User: What is the starting design, and how does it sit on its target, an MmcQ/YjbR family DNA-binding protein from an Alphaproteobacteria bacterium?

Target: MPSPADVRKIALALDGTTEVEHWGRPAFRTKKRIFAVIRPDGLYLHLPPERKEFLFKAAPQTFVKFMWGKTAEVIVQLGRISARELTALIREAWKSAAPSPKPPKKRVSSARNRRAPG

Starting nanobody: QVQLQESGGGLVQAGGSLRLSCAASGTDFSIIIMGWYRQAPGKERELVAGIYGRVNPFYADSVKGRFTISRDNAKNTVYLQMNSLKPEDTAVYYCAVLVVPLGNPIDIETYWGQGTQVTVSS

Backbone model:
């Protein structure tokens, strides 16, 4: 079962990430934005809208909807998620908050996995 | 890497039934979600049904009560039983598998099937 300490370890290992205080709570950010906040009611993650809608439908007790005005935000229940799934979601949130991409080194043979059909 | 083998689909009269299947093979992944999306001509791809983890099904509102998703966890195979089919169910159905690798980096990966046509005639 992941802990807040596990969240901190995962987040701070991500490039360009610093820990800050956000309204009295630990938060993790890049130069672009905060992408995670450790809250008393779970872990806030800044995820793409399609991902959030998918998660709310797939597992509503794990991915609790919190309304911030008209926007639905995801609060992850750390007691209901595996460490591997948590790591993957934190990384997805971080990617959405990554700084403007620098030109990639061309490693055409890197482990690319799958492309969408069509 | 993950490979997907889809089967099922075809032409059926309204009110009829079809069963789709999708088998995922490969190593070094943990499967988070297996399910189906569909896309009709000129429309956006939409979620149809999925299974979160090993046993938690979920459905689009448009198919609840008519479609049933199930998973054979030993075979990493998901089945979509489509009953009471309507012409508006006509689409290409794509198996979708959401995984995380067991190794690094632990990034979400989505694999898509080639698609199978379902056509429901009135």
């Amino acid at each position: 079962m992941p802990s807040p300490a596990d969240v901190r370890k995962i987040a701070l290992a991500l490039d360009g990430t610093t820990e800050v205080e956000h309204w009295g709570r630990p938060a993790f950010r890049t130069k672009k934005r905060i992408f995670a906040v450790i809250r008393p009611d779970g872990l806030y993650l800044h995820l793409p809208p399609e991902r959030k809608e998918f998660l709310f439908k797939a597992a509503p007790q794990t991915f609790v909807k919190f309304m911030w005005g008209k926007t639905a935000e995801v609060i992850v229940q750390l007691g209901r998620i595996s460490a591997r799934e948590l790591t993957a979601l934190i990384r997805e949130a971080w990617k959405s908050a990554a700084p403007s991409p620098k030109p990639p080194k061309k490693r055409v043979s890197s482990a690319r996995n799958r492309r969408a059909p069509g | 890497q993950v490979q997907l083998q889809e089967s099922g689909g075809g032409l059926v009269q309204a009110g009829g039934s079809l069963r789709l299947s999708c088998a995922a093979s490969g190593t070094d992944f943990s499967i988070i979600i297996m399910g189906w999306y569909r896309q009709a001509p000129g429309k956006e791809r939409e979620l149809v049904a999925g299974i979160y983890g090993r046993v938690n099904p979920f459905y689009a509102d448009s198919v609840k009560g008519r479609f049933t998703i199930s998973r054979d966890n030993a075979k990493n195979t998901v089945y979509l039983q489509m009953n009471s089919l309507k012409p508006e169910d006509t689409a290409v159905y794509y198996c979708a598998v959401l995984v995380v690798p067991l190794g690094n980096p632990i990034d979400i990966e989505t694999y898509w099937g080639q698609g199978t046509q379902v056509t429901v005639s009135s």

Expert: All structures and outcomes here come from computer predictions, not measurements. Numbering is sequential along each chain, not by an antibody scheme.

The nanobody covers a largely helical surface. Its Ile33, Leu47 and Phe58 gather around target Phe54, while its Tyr52 and Ile32 reach target Glu85. CDR3 lies along the target helix bearing Arg84 and Ala88, with binder Asp107 forming salt bridges to target Arg91 and Lys95.

User: What does Ile33Leu + Glu109Asp do?

Expert: Ile33 rests against target Phe54, while Glu109 has no consistent partner. The mutant is a poorer predicted binder, with no reliable pose. Ile33's branching may matter, but either substitution could be responsible.

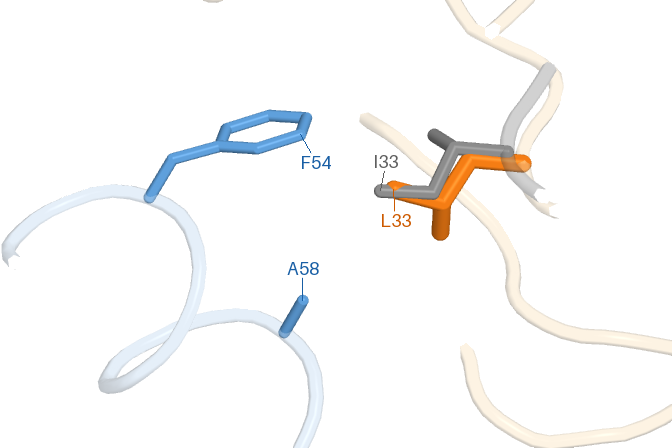
Ile33Leu overlaid on the earlier pose near target Phe54 and Ala58, with old side chains gray, new ones orange and target residues blue throughout. Dashes in these pictures mark polar contacts in a single prediction; only those that persist from model to model count as bonds in the text.

User: And Val100Gly + Tyr111Asn?

Expert: Val100 touches target Arg84 and Ala88; Tyr111 makes no lasting contact. The pair is predicted to be very damaging, and placement becomes uncertain. Glycine may remove useful packing and loosen CDR3, though Asn111 could contribute.

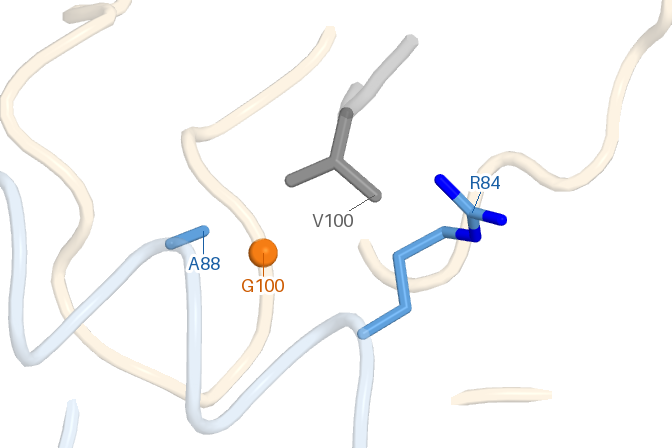
Val100Gly overlaid on the earlier pose beside target Arg84 and Ala88.

User: What about Asn56Thr + Phe58Tyr?

Expert: Asn56 has no regular partner, and Phe58 meets target Phe54, Lys57 and Ala58. This is a better predicted binder and becomes the current lead. Thr56 stays unengaged, and Tyr58 keeps Lys57 and Ala58. Binder Ile33, Tyr52 and Leu98 gain target Ala58, Thr62 and Arg51, respectively, suggesting closer seating from either or both substitutions.

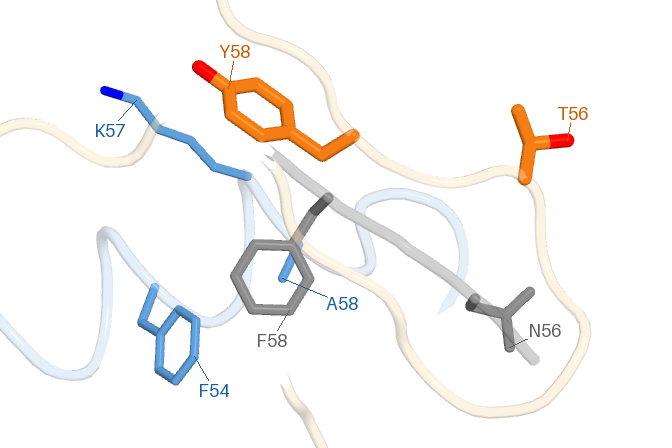
Phe58Tyr and Asn56Thr with target Phe54, Lys57 and Ala58.

User: How does Leu98Arg fare?

Expert: Leu98 lies against target Arg51 and Phe54. Arginine is predicted to be severely damaging, leaving no dependable pose. It probably forces a positive charge into a greasy contact beside another arginine.

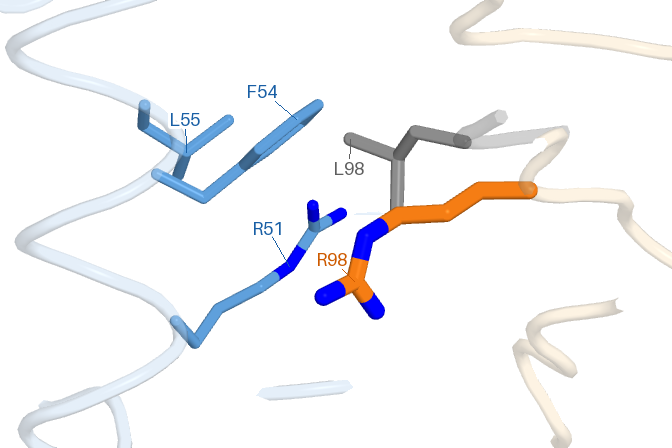
Leu98Arg with target Arg51, Phe54 and Leu55.

User: And Val55Ser?

Expert: Val55, in CDR2, has no stable target contact. Serine is predicted to be advantageous and joins the current lead. It finds no firm partner either, and binder Ile106 loses a backbone hydrogen bond to target Arg91, so the contacts do not explain the gain.

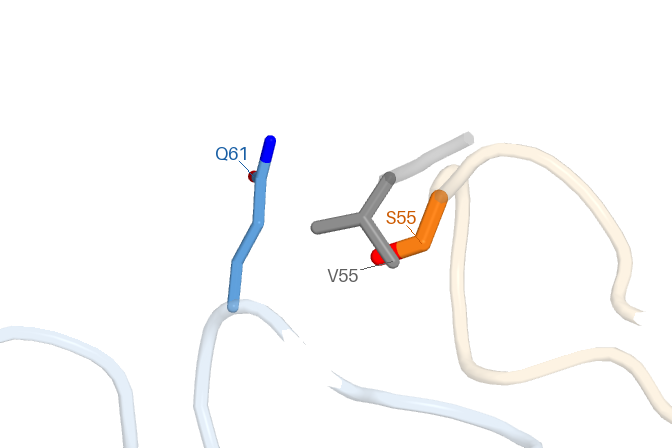
Val55Ser near target Gln61.

User: What happens with Gly35Trp + Tyr58Asp?

Expert: Gly35 grazes target Phe54, and Tyr58 leans on target Lys57. The result is a far poorer predicted binder without a settled pose. Tryptophan may crowd Phe54, while aspartate gives up the ring that covered Lys57.

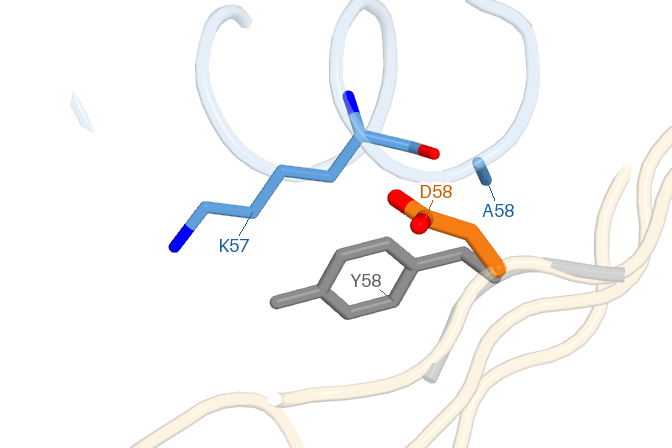
Tyr58Asp overlaid on the earlier pose beside target Lys57 and Ala58.

User: And Tyr58Phe + Glu109Ser?

Expert: Tyr58 contacts target Lys57, and Glu109 now skims target Arg51. Together they are predicted to be strongly damaging. Phe58 regains its original partners and Ser109 has none, but the nanobody shifts. Binder Ile33 loses target Ala58, and framework Tyr37 and Arg45 lose target Phe54 and a salt bridge to target Glu50, respectively. Restoring one residue's contacts need not help the whole.

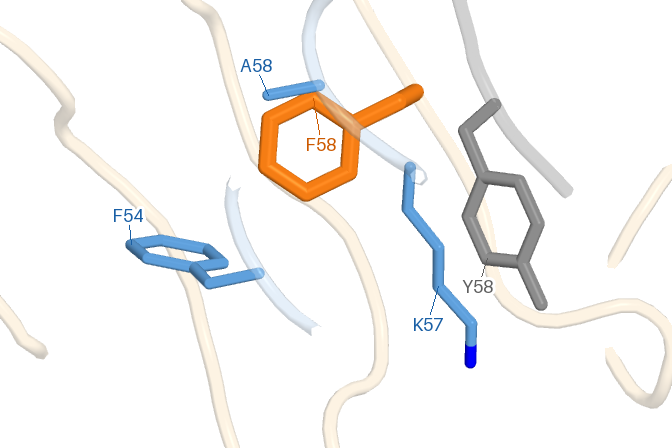
Tyr58Phe with target Phe54, Lys57 and Ala58.

User: What about Ile33Thr + Gly103Phe?

Expert: Ile33 spans target Phe54, Leu55 and Ala58; Gly103 brushes target Arg84. This mutant is a much poorer predicted binder. Thr33 retains only Phe54, and Phe103 finds no partner. The pose moves, parting binder Leu98 from Phe54 and breaking binder Pro101's backbone hydrogen bond to Arg84. Threonine may be too small and polar, though Phe103 could also disturb CDR3.

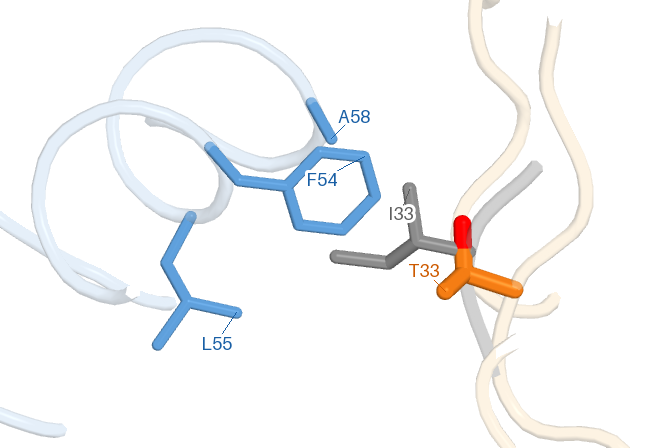
Ile33Thr with target Phe54, Leu55 and Ala58.

User: What does Tyr52Val do?

Expert: Tyr52 touches target Ala59, Thr62 and Phe63 and hydrogen-bonds to target Glu85. Valine is predicted to be highly damaging, with no trustworthy placement. It presumably lacks both the reach and the polar tip this site favors.

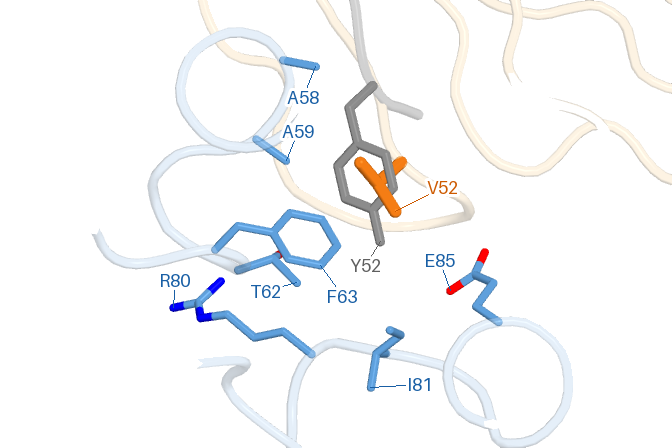
Tyr52Val with target Ala59, Thr62, Phe63 and Glu85.

User: And Ile106Met?

Expert: Ile106 nestles against target Arg84, Thr87 and Ala88. Methionine gives a far poorer predicted binder. It loses Ala88, and binder Pro101's hydrogen bond to Arg84 goes, although binder Tyr52 gains packing with target Glu85. Compact, branched isoleucine probably seats the loop better.

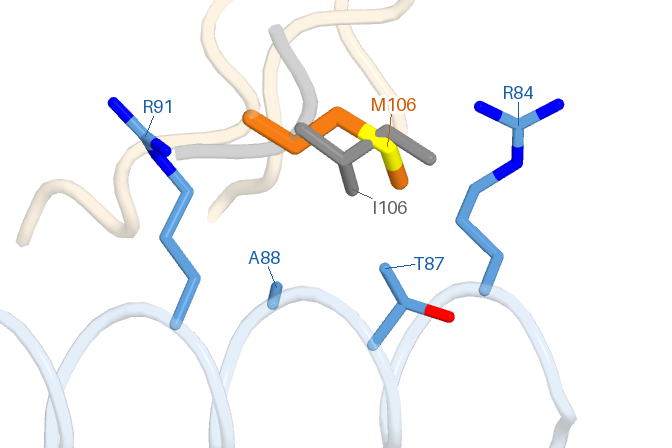
Ile106Met with target Arg84, Thr87, Ala88 and Arg91.

User: How about Leu102Met + Ile108Asp?

Expert: Leu102's backbone hydrogen-bonds to target Arg84, and Ile108 contacts target Ala88, Leu89 and Glu92. The combination is predicted to be very damaging and yields no clear pose. Aspartate is the likelier cause, bringing negative charge to nonpolar residues and a glutamate, but it is not tested alone.

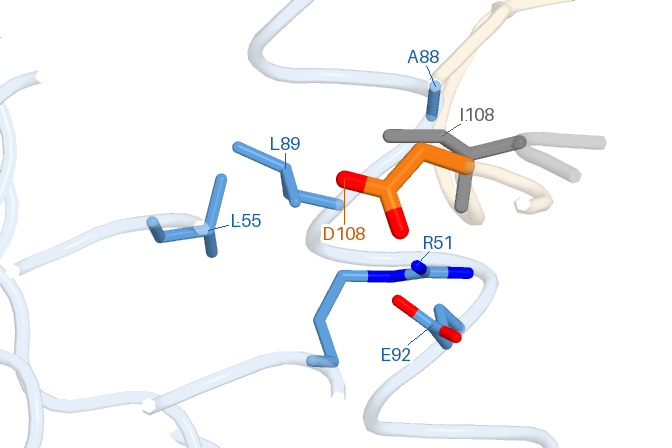
Ile108Asp overlaid on the earlier pose beside target Ala88, Leu89 and Glu92.

User: And Ile32Leu + Ile108Leu?

Expert: Ile32 touches target Glu85, and Ile108 has the same three partners. This mutant is a better predicted binder and becomes the current lead. Leu32 keeps Glu85, while Leu108 adds target Arg51. That wider reach may help, though the credit cannot be divided. Binder Tyr52 loses target Phe63 and its hydrogen bond to Glu85.

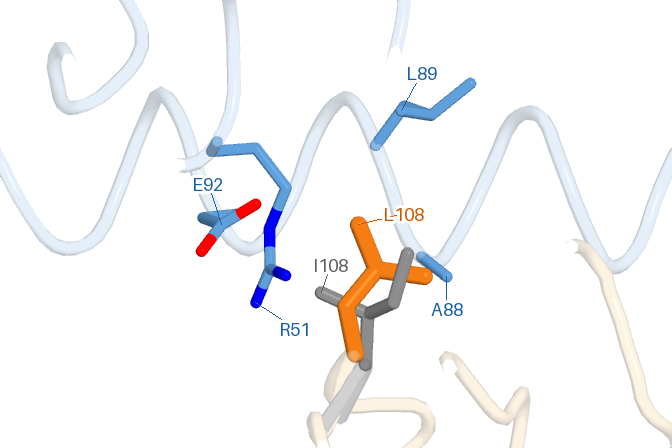
Ile108Leu with target Arg51, Ala88, Leu89 and Glu92, the old binder overlaid on the new pose.

User: What about Leu98Met?

Expert: Leu98 still meets target Arg51 and Phe54. Methionine is predicted to be damaging. It keeps both and adds target Leu55, while binder Val100 gains target Glu85. The extra contacts do not explain the decline; perhaps leucine's less flexible shape fits better.

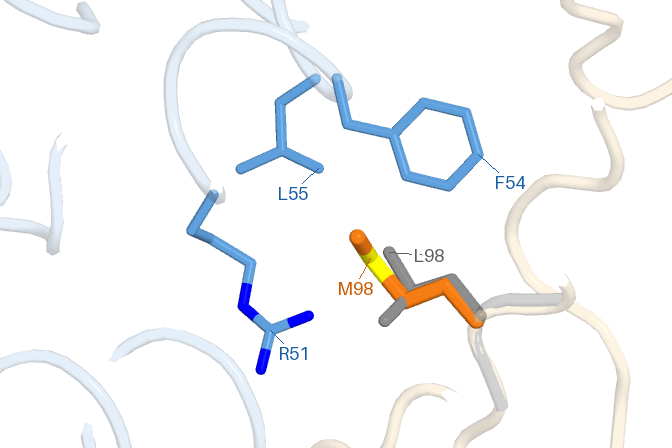
Leu98Met with target Arg51, Phe54 and Leu55.

User: And Leu32Ile + Gly35Lys?

Expert: Leu32 rests on target Glu85, and Gly35 lies just within reach of target Phe54. The mutant is a much poorer predicted binder whose position is unresolved. Earlier leads accommodate Ile32, so suspicion falls on a long, charged lysine crowding Phe54.

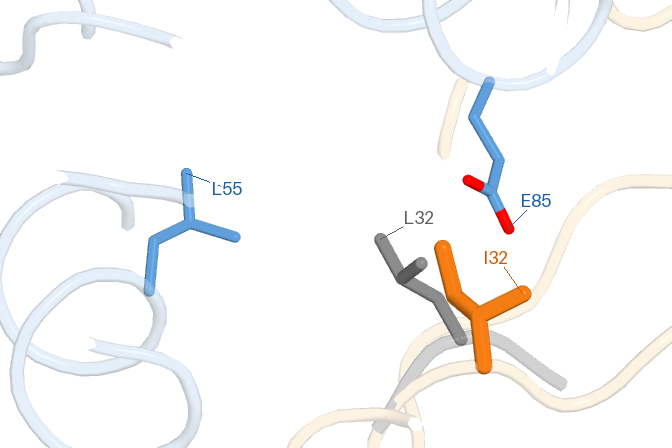
Leu32Ile overlaid on the earlier pose beside target Leu55 and Glu85.

User: How does Tyr52Trp + Tyr111Phe fare?

Expert: Tyr52 now touches target Ala59 and Thr62 and hydrogen-bonds to target Arg80's backbone; Tyr111 remains unengaged. The pair is predicted to be severely damaging. Trp52 adds target Phe63 but loses the hydrogen bond, Phe111 has no partner, and binder Ile33 loses target Leu55. Bulk may be a poor replacement for that polar link, though Phe111 could matter too.

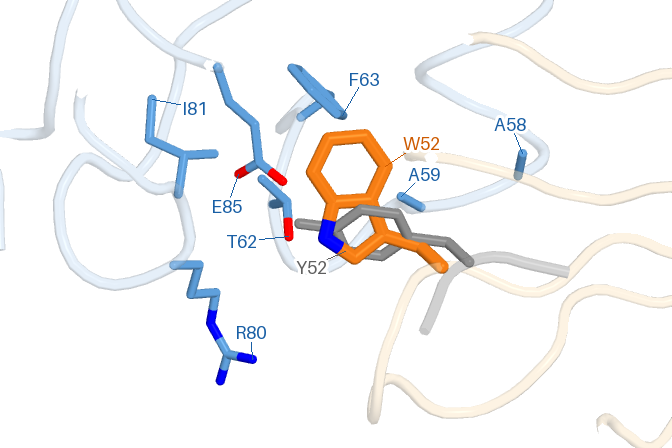
Tyr52Trp with target Ala59, Thr62, Phe63 and Arg80.

User: What about Gly50Thr + Leu108Ile?

Expert: Gly50 lightly contacts target Ala58, and Leu108 meets target Arg51, Ala88, Leu89 and Glu92. This is a far poorer predicted binder, lacking a credible pose. Threonine may crowd Ala58, and the reversion may sacrifice leucine's reach.

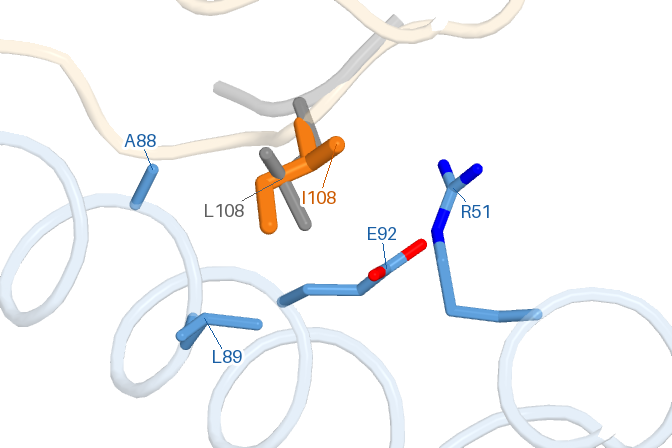
Leu108Ile overlaid on the earlier pose beside target Arg51, Ala88, Leu89 and Glu92.

User: And Ile33Gln + Leu108Ile?

Expert: Ile33 covers target Phe54, Leu55 and Ala58, with Leu108 as before. These substitutions are predicted to be highly damaging, and no convincing pose emerges. Since earlier leads carry Ile108, polar glutamine on that hydrophobic patch is the stronger suspect.

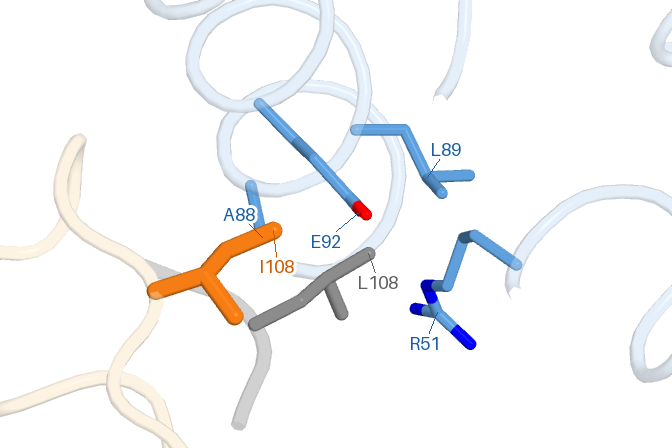
Leu108Ile with target Arg51, Ala88, Leu89 and Glu92.

User: What does Tyr52Arg + Pro101Leu do?

Expert: Tyr52 contacts target Ala59, Thr62 and the Arg80 backbone; Pro101's backbone hydrogen-bonds to target Arg84. The mutant is predicted to be advantageous and becomes the current lead. Arg52 keeps tyrosine's contacts, adding a hydrogen bond to Thr62 and a salt bridge to target Glu85. Leu101 has no steady partner.

The pose shifts: binder Leu32, Ile33 and Val100 gain target Phe63, Ala59 and Glu85, respectively. Binder Leu102 loses its hydrogen bond to Arg84, and binder Leu108 loses target Leu89. Arginine's long, charged side chain plausibly drives the gain, but Leu101 may contribute.

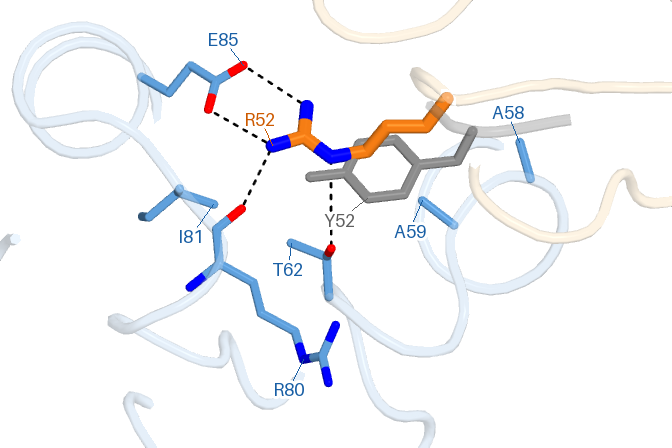
Tyr52Arg with target Ala59, Thr62, Arg80 and Glu85.

User: And Ser55Gly + Glu109Asn?

Expert: Ser55 grazes target Gln61, and Glu109 brushes target Arg51. The result is a much poorer predicted binder that cannot be placed reliably. Such faint contacts explain little, though a looser CDR2 or lost charge near Arg51 might matter.

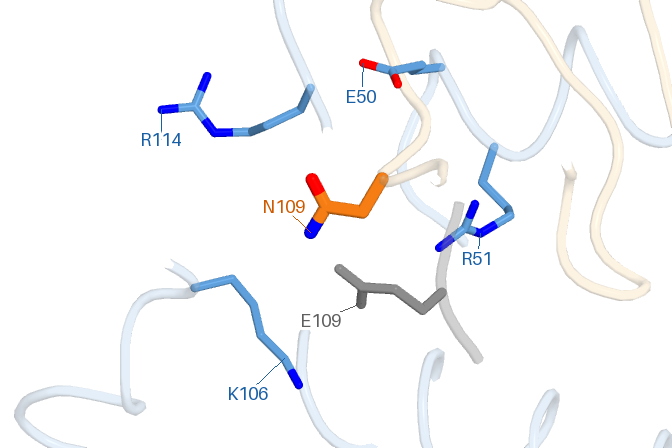
Glu109Asn overlaid on the earlier pose near target Glu50, Arg51, Lys106 and Arg114.

User: Which design is best overall?

Expert: The current lead, carrying Ile32Leu + Tyr52Arg + Val55Ser + Asn56Thr + Phe58Tyr + Pro101Leu + Ile108Leu. It is a far better predicted binder than the start, with a confidently modelled interface.

Final nanobody: QVQLQESGGGLVQAGGSLRLSCAASGTDFSILIMGWYRQAPGKERELVAGIRGRSTPYYADSVKGRFTISRDNAKNTVYLQMNSLKPEDTAVYYCAVLVVLLGNPIDLETYWGQGTQVTVSS

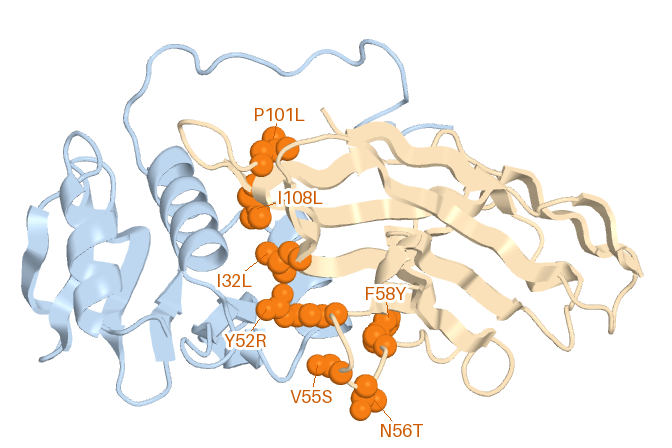
The final complex, with target pale blue, binder pale orange and side chains differing from the start as orange spheres.

User: What does this target want from a binder?

Expert: The predictions favor hydrophobic cover around target Phe54 from binder Ile33, Tyr37, Leu47 and Leu98, with binder Tyr58 against target Lys57. Along the target's Arg84 to Glu92 stretch, they favor branched nonpolar side chains at binder Val100, Leu102, Ile106 and Leu108. Binder position 52 appears to need length and a hydrogen-bonding tip, with arginine reaching target Thr62, Arg80 and Glu85 in the best design. Binder Asp107 supplies a salt bridge to target Lys95.

The clearest things to avoid in the binder are arginine or methionine at 98, methionine at 106 and valine at 52. Paired substitutions argue less firmly against polar residues at 33, acid at 108, enlarging Gly35 or Gly50, and replacing Glu109. Extra contacts alone do not ensure better predicted binding.